A glutamate closes the chain of this target, a DUF7660 domain-containing protein from Ornithobacterium rhinotracheale, and sits in a short tail beside a helical surface. The binder was a 125-residue nanobody. All structures and effects on binding described here came from a prediction model, not from the laboratory.

Target sequence: MKTDNIYEFAKKVTSKQDFIQFLTFLIDDYKNKNDWVNDTIDLFLDGMMGYIQDSLTDEISWKNLTEIFLAAKVYE

Starting nanobody: QVQLVESGGGSVQAGGSLRLSCVASGDIFSIKTVGWFRQAPGKEREGVAALLVAVRLTYYADSVKGRFTVSLDNAKNTVYLQMNSLKPEDTALYYCAASLRSRKRIDNPEEYAYWGQGTQVTVSA

Backbone model:
């Protein structure tokens, strides 16, 4: 799957296997420097925390975990 | 500077559908979040949806979840709001708004720097 499809793939994540595949796409996305704002480990974790704080649900699913990791790339 | 222009409003009977468009121009690469807001007569402006542009993540107010969908067409610099299963309660002036920060907050319109002029949606019973 090409990196330009990561956002469409993320919308379809529902299982552990889907999340693992998403992570392979996210690793490749980082290696290609595709517009990462939070490009150090501390910035990524801070973005993740901010996104979680703004989320209305307390539930964890493979889908919302995917959204958290994806948002952490850019979230301010 | 960013300019936003909404279109696609109109009148429809309950249960119907409309698609709103928000066309962005100017410094479009600075736009990090697009929000949709609405204001009914005699009510405060309320957030309807938001899109984190860079990662295509969307957020919806509970009142519209499952009925409204935000999408992005980068080639046309356009954000759409697809409104299905419309109810009379959805009658309002609909605005798109842009923020220069990647945040999904729709409970605070003051975080959005740029606003369109609005497009009227009227849903009759």
């Amino acid at each position: 799957m090409k990196t330009d499809n990561i956002y469409e793939f993320a919308k379809k994540v529902t299982s552990k296997q889907d999340f693992i595949q998403f992570l392979t796409f996210l690793i490749d996305d980082y290696k290609n420097k595709n517009d990462w704002v939070n490009d150090t480990i501390d910035l990524f974790l801070d973005g993740m925390m901010g996104y979680i704080q703004d989320s209305l649900t307390d539930e964890i699913s493979w889908k919302n975990l995917t959204e958290i990791f994806l948002a952490a790339k850019v979230y301010e | 500077q960013v300019q936003l222009v909404e279109s696609g409003g109109g009148s429809v009977q309950a249960g119907g559908s409309l698609r709103l468009s928000c066309v962005a121009s100017g410094d479009i690469f600075s736009i990090k979040t697009v929000g949709w807001f609405r204001q009914a007569p005699g009510k405060e402006r309320e957030g309807v949806a938001a899109l984190l542009v860079a990662v295509r993540l969307t957020y919806y107010a509970d009142s519209v979840k499952g009925r409204f969908t935000v999408s992005l067409d980068n080639a046309k610099n356009t954000v759409y709001l697809q409104m299905n299963s419309l109810k009379p309660e959805d009658t309002a002036l609909y605005y798109c708004a842009a923020s220069l920060r990647s945040r999904k907050r729709i409970d605070n319109p003051e975080e959005y720097a740029y606003w369109g002029q609005g497009t009227q949606v009227t849903v009759s019973a």

Residues are numbered sequentially along each chain, without an antibody scheme. At the start, the nanobody's CDR2 lay across the target's Tyr7, Tyr51 and the helix carrying Leu70, Ala71 and Val74, while CDR3 reached the target's Asp54, Tyr75 and terminal Glu76. Each design edited the parent sequence, meaning the best one so far.

The first design combined R103L and K104Q in CDR3. Arg103 had grazed the target's Tyr75, while Lys104 lay against Tyr51, Asp54 and Ser55, hydrogen bonding to Ser55 and through its backbone to Tyr75. With these edits, the binder was predicted to bind less strongly. Leu103 found no steady partner. Gln104 stayed against the target's Tyr51 and Asp54 and bonded to the Tyr51 backbone, but lost the lysine's bonds. Removing positive charge near an acidic surface may have contributed.

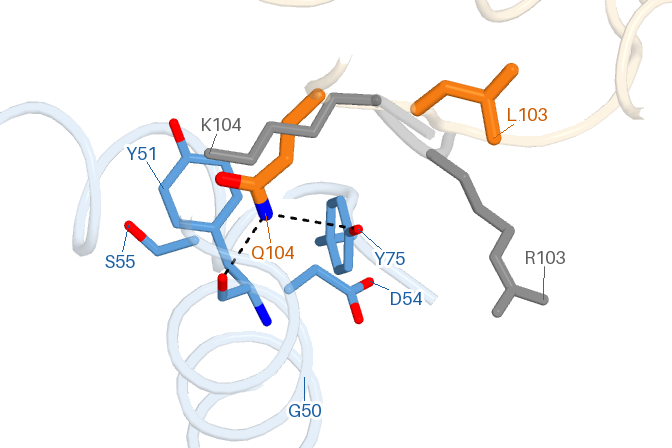
K104Q and R103L near the target's Tyr51, Asp54, Ser55 and Tyr75, with old side chains gray, new ones orange and target residues blue. Dashes in these pictures mark polar contacts in a single prediction; only those that persist from model to model count as bonds in the text.

The next design paired V55A in CDR2 with R103K. Val55 had nestled among the target's Tyr7, Leu70 and Val74, and Arg103 only brushed Tyr75. Predicted affinity worsened. Lys103 gained a salt bridge to the target's Asp54 and contact with Tyr75 and Glu76, and the binder's Ala54 reached Val74. Ala55, however, hardly reached the valine's partners, so an underfilled hydrophobic patch probably outweighed those gains.

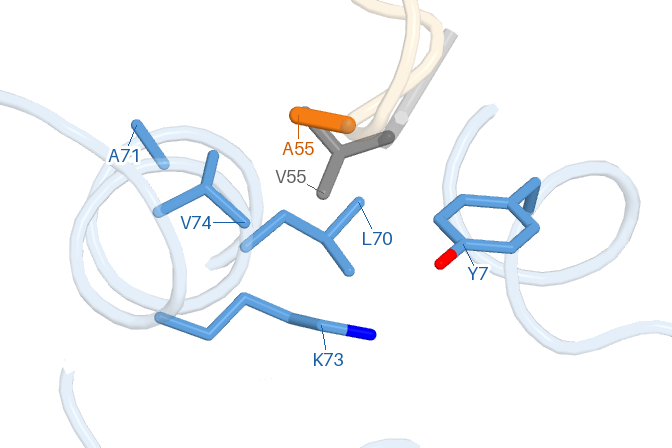
V55A beside the target's Tyr7, Leu70, Ala71 and Val74.

V55Q and R56F changed the same valine and its neighbor Arg56, which rested on the target's Tyr7. When they were introduced, modelled binding was greatly weakened. The model could not place the binder reliably, leaving no contacts to interpret. A polar amide would plausibly suit the valine's nonpolar surroundings poorly, though the phenylalanine may share the blame.

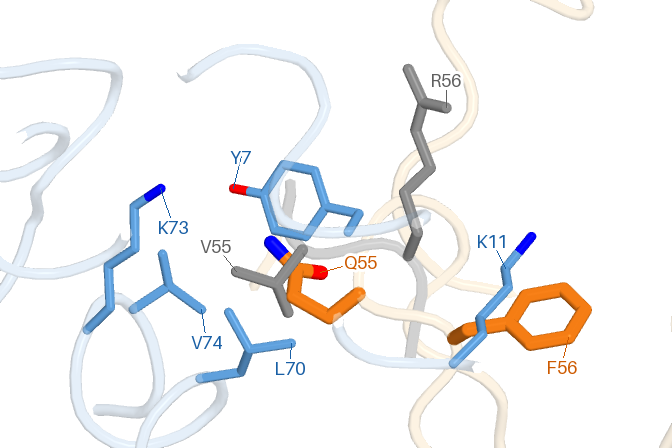
V55Q and R56F with the target's Tyr7, Lys11, Leu70 and Val74.

K104L alone replaced the lysine that touched the target's Tyr51, Asp54 and Ser55 and made a backbone bond to Tyr75. The prediction made it a likely improvement, and it entered the parent sequence. Leu104 kept only the backbone bond, while the binder's Leu52 gained contact with Val74 and its Ser102 with Glu76. The lysine's polar contacts were apparently dispensable, and leucine may have let the loops settle closer to the target's tail.

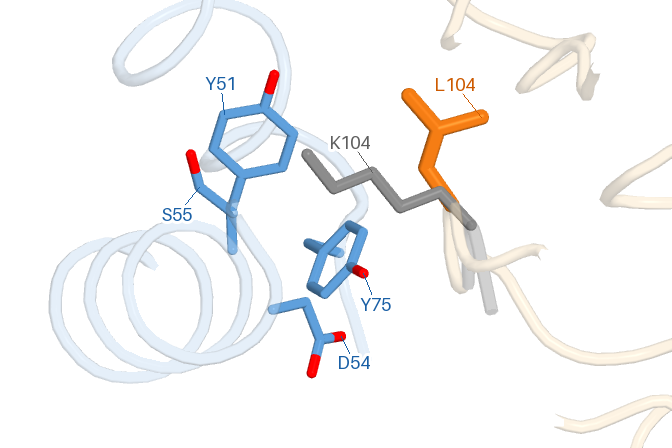
K104L among the target's Tyr51, Asp54, Ser55 and Tyr75.

L104D then put an acid in place of that leucine, whose backbone bonded to the target's Tyr75. In the model, this seemed to hurt binding. Asp104 only skimmed Tyr75, and the binder's Leu52 slipped off Val74. Repulsion from the target's Asp54 and Glu76 was a plausible cause.

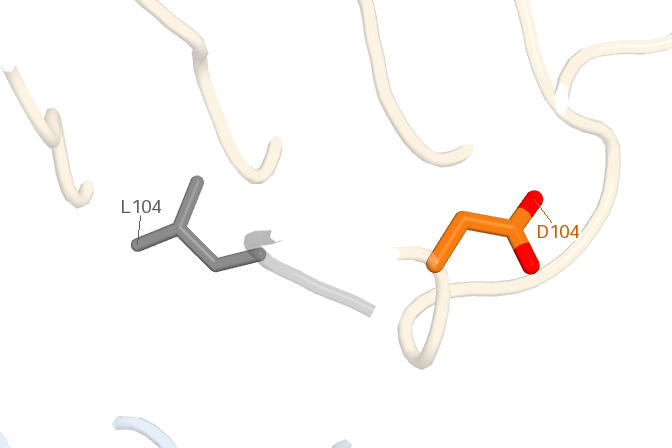
L104D, with the old binder laid onto the new pose and no target residue close enough to draw.

V55W and L57Y brought aromatic rings into CDR2, where Val55 met the target's Tyr7, Leu70 and Val74, and Leu57 met Glu67, Leu70 and Ala71. The edited binder was expected to bind far less strongly. No trustworthy complex emerged. One or both rings were probably too bulky to fit against the helix.

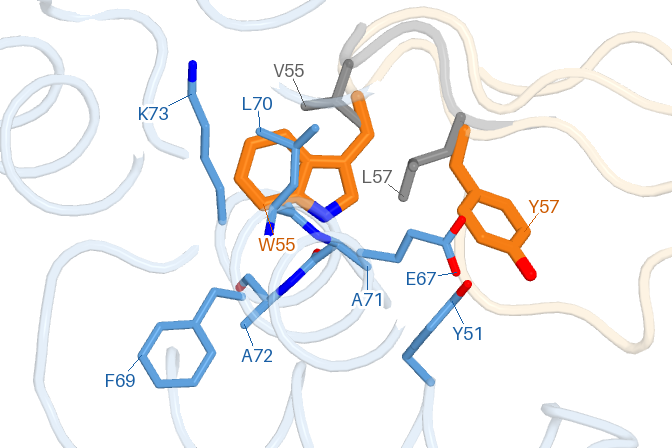
V55W and L57Y laid onto the earlier design's pose, beside the target's Tyr51, Glu67, Leu70 and Ala71.

Another design joined F29S in CDR1 with S102A in CDR3. Phe29 had no steady target contact, whereas Ser102 touched the target's Val74 and Glu76 and hydrogen bonded to Glu76 through its backbone. Computed affinity improved, and both edits were carried forward. Ser29 also stayed clear of the target. Ala102 lost Val74 but kept its hold on Glu76, showing that those bonds needed no serine hydroxyl. The contacts did not explain the gain, and neither edit could be credited alone.

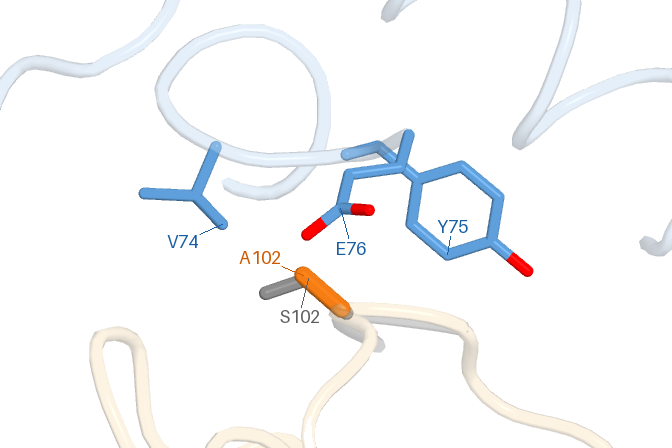
S102A next to the target's Val74, Tyr75 and Glu76.

L52F and Y59L altered the flanks of CDR2, where Leu52 lay on the target's Val74 and Tyr75, and Tyr59 on its Leu56. Introducing them weakened predicted binding. Phe52 added contact with the target's Ala71, and Leu59 kept Leu56, but the binder's Val55 lost Val74 and its Leu57 lost Leu70. The larger ring may have propped its neighbors away from the helix.

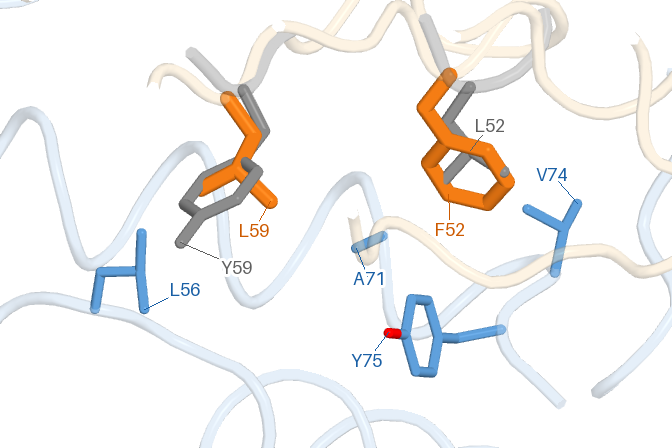
L52F and Y59L with the target's Leu56, Ala71, Val74 and Tyr75.

A54Y and R103V edited both loops. The binder's Ala54 had made a backbone hydrogen bond to the target's Tyr7, and Arg103 now lay along Tyr75 and Glu76. The pair was likely a large setback, by the model's estimate. Tyr54 merely grazed Tyr7, Val103 retained only Tyr75, and the binder's Leu52 left Val74. A new salt bridge from the binder's Lys32 to Glu76 and contact between Leu104 and Tyr75 did not compensate. Crowding at position 54 or shortening at 103 could have been responsible.

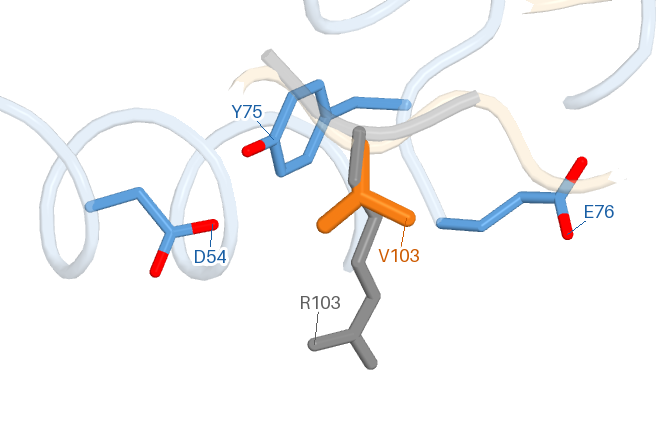
R103V near the target's Asp54, Tyr75 and Glu76.

L104T returned to the leucine whose backbone bonded to the target's Tyr75. It seemed to hurt modelled binding. Thr104 preserved the bond, and the binder's Leu52 and Ile106 even gained contact with the target's Ala71 and Leu56, respectively, so the contacts did not account for the loss. With lysine and aspartate also faring worse than leucine, the position appeared to prefer a nonpolar side chain.

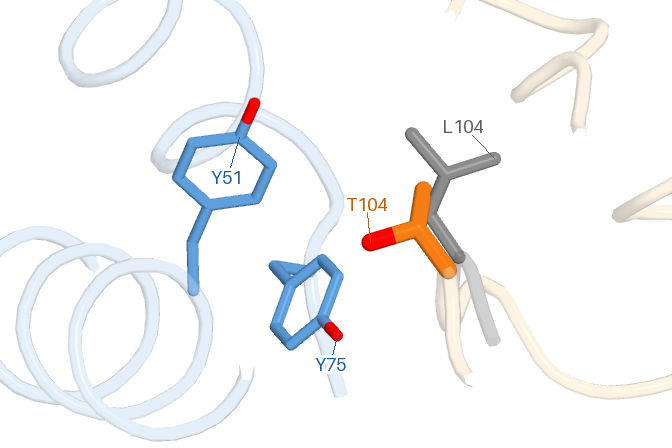
L104T with the target's Tyr51 and Tyr75.

L57W and L104S replaced two leucines, the first set among the target's Tyr51, Glu67, Leu70 and Ala71, the second bonded to Tyr75. So edited, the binder was predicted to bind much less strongly. Its position on the target became uncertain. Excess bulk at 57 and a small polar residue at 104 were both plausible causes.

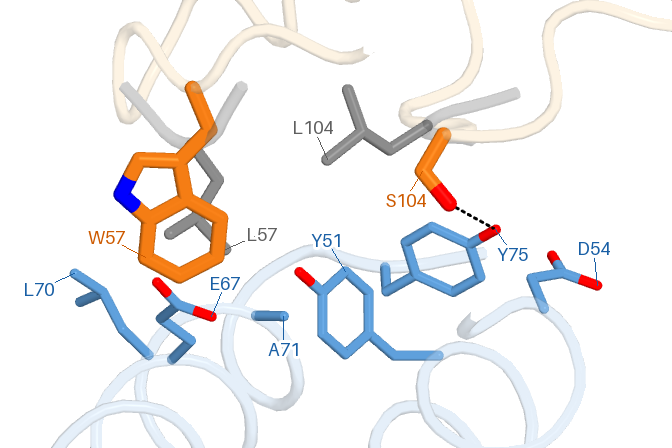
L57W and L104S amid the target's Tyr51, Glu67, Leu70, Ala71 and Tyr75.

R56Y and L57A changed the arginine resting on the target's Tyr7 and the leucine spanning Tyr51, Glu67, Leu70 and Ala71. Predicted affinity worsened sharply. The binder adopted a different pose, in which Tyr56 had no lasting contact and Ala57 touched only Tyr51. Alanine was probably too short to anchor CDR2 on the helix, although its effect was not isolated.

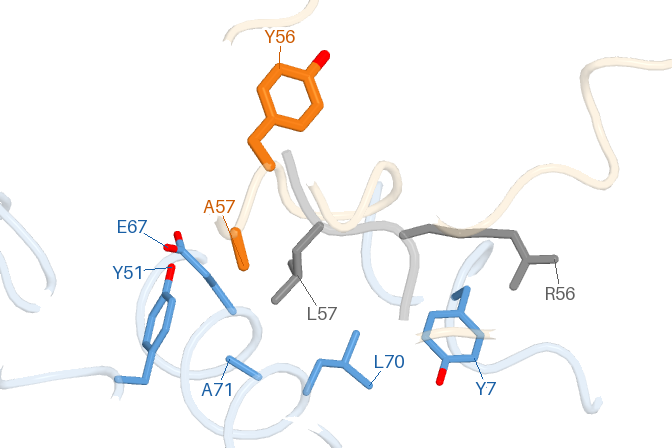
L57A and R56Y with the target's Tyr7, Tyr51, Glu67, Leu70 and Ala71.

V55I came with R103Y. Val55 had contacted the target's Tyr7, Leu70 and Val74, and Arg103 its Tyr75 and Glu76. Once both were introduced, computed binding was much weaker. Ile55 kept the valine's partners and added Ala71, while Tyr103 only brushed the target's Asp54 and Tyr75. The binder's Lys32 and Arg101 made new polar links to Glu76, but its Leu52, Arg56 and Leu57 lost Val74, Tyr7 and Leu70, respectively. Even one extra carbon may have wedged CDR2 outward, though losing Arg103 could also have mattered.

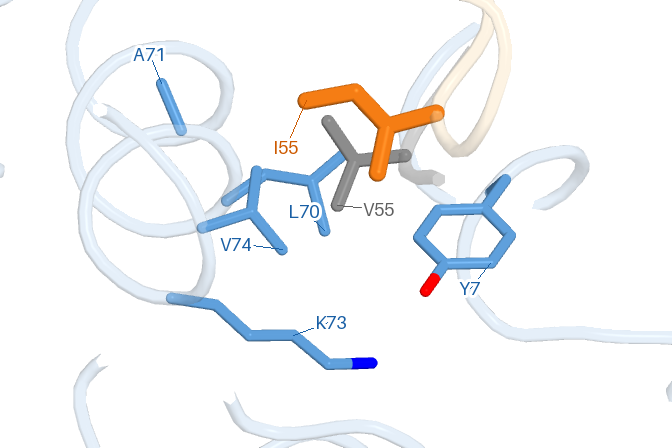
V55I against the target's Tyr7, Leu70, Ala71 and Val74.

V55T and L57E placed polar groups where Val55 met the target's Tyr7, Leu70 and Val74, and Leu57 met Tyr51, Glu67, Leu70 and Ala71. The prediction pointed to a major setback. The model settled on no dependable arrangement. Burying these groups was probably costly, particularly a carboxylate beside the target's Glu67.

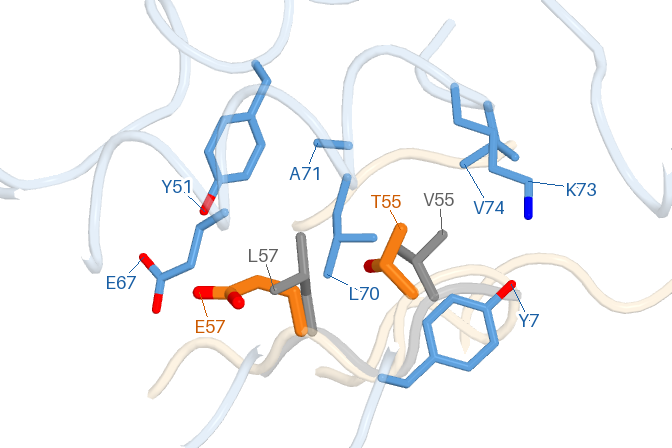
V55T and L57E laid onto the earlier design's pose, near the target's Tyr7, Tyr51, Glu67, Leu70 and Val74.

K32N in CDR1 accompanied L57N. Lys32 had lightly touched the target's Glu76, and Leu57 again sat among Tyr51, Glu67, Leu70 and Ala71. The pair seemed to hurt predicted binding badly. The pose shifted, with Asn32 just reaching the target's Lys2 and Asn57 hydrogen bonding to its Tyr51 and Ser55. The binder's Leu52 and Val55 left Val74 for Tyr51, Val55 also lost Tyr7, and Val53 met the target's Met1. New hydrogen bonds apparently could not replace the hydrophobic fit.

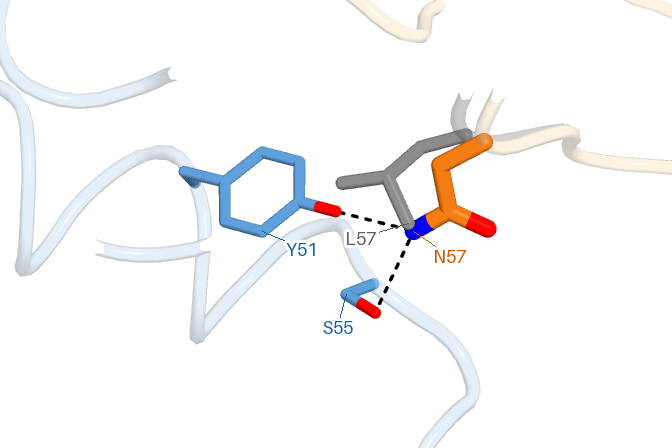
L57N by the target's Tyr51 and Ser55, with the old binder laid onto the new pose.

Y59T and R101H replaced the CDR2 tyrosine lying on the target's Leu56 and the CDR3 arginine that formed a salt bridge with Glu76. With these edits, the binder was predicted to bind more strongly, and both were kept. Thr59 made only faint contact with Leu56. His101 hydrogen bonded to Glu76, and the binder's Arg103 took over the salt bridge. That division of roles may have suited the tail better, but the two edits were never tested separately.

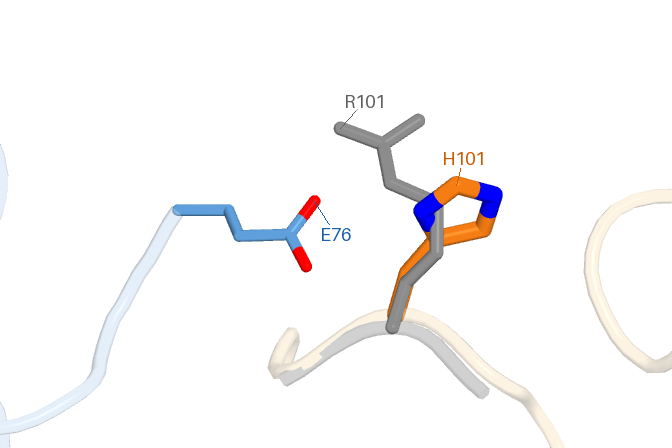
R101H beside the target's Glu76.

This design was the best overall. It carried F29S, Y59T, R101H, S102A and K104L, had a confidently modelled interface, and was predicted to bind far better than the starting nanobody.

Final nanobody: QVQLVESGGGSVQAGGSLRLSCVASGDISSIKTVGWFRQAPGKEREGVAALLVAVRLTTYADSVKGRFTVSLDNAKNTVYLQMNSLKPEDTALYYCAASLHARLRIDNPEEYAYWGQGTQVTVSA

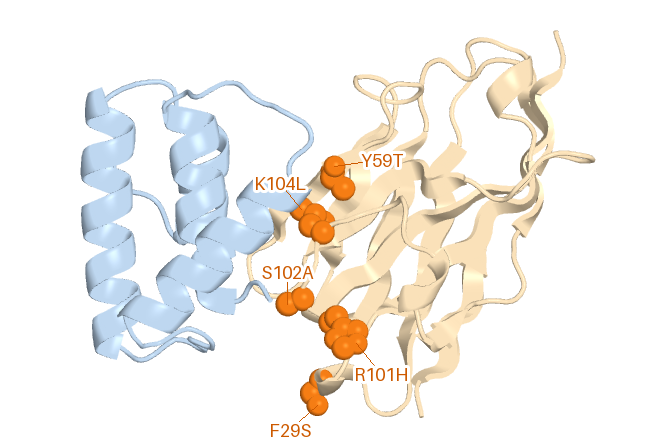
The whole final complex, with the target pale blue, the binder pale orange and side chains that differ from the start as orange spheres.

For this target, the predictions favored medium aliphatic side chains in CDR2: Leu52 on the target's Val74 and Tyr75, Val55 among Tyr7, Leu70 and Val74, and Leu57 among Tyr51, Glu67, Leu70 and Ala71. The binder's small Ala54 and long Arg56 completed the hold on Tyr7. Every design that changed these positions fared worse, although each carried a second edit, so added bulk, shortening and polarity there all looked like things to avoid. A large side chain at binder position 59 appeared unnecessary.

In CDR3, the predictions favored backbone hydrogen bonds from a small residue at 102 to the target's Glu76 and from 104 to Tyr75. Around them, the best design had a hydrogen bonding histidine at 101, and arginines at 103 and 105 paired with the target's Glu76 and Asp54, respectively. Position 104, where single edits gave the clearest evidence, favored leucine against the target's Tyr75 over lysine, aspartate or threonine. Extra contacts were not predicted to pay when they came with a loosening of CDR2 from the helix.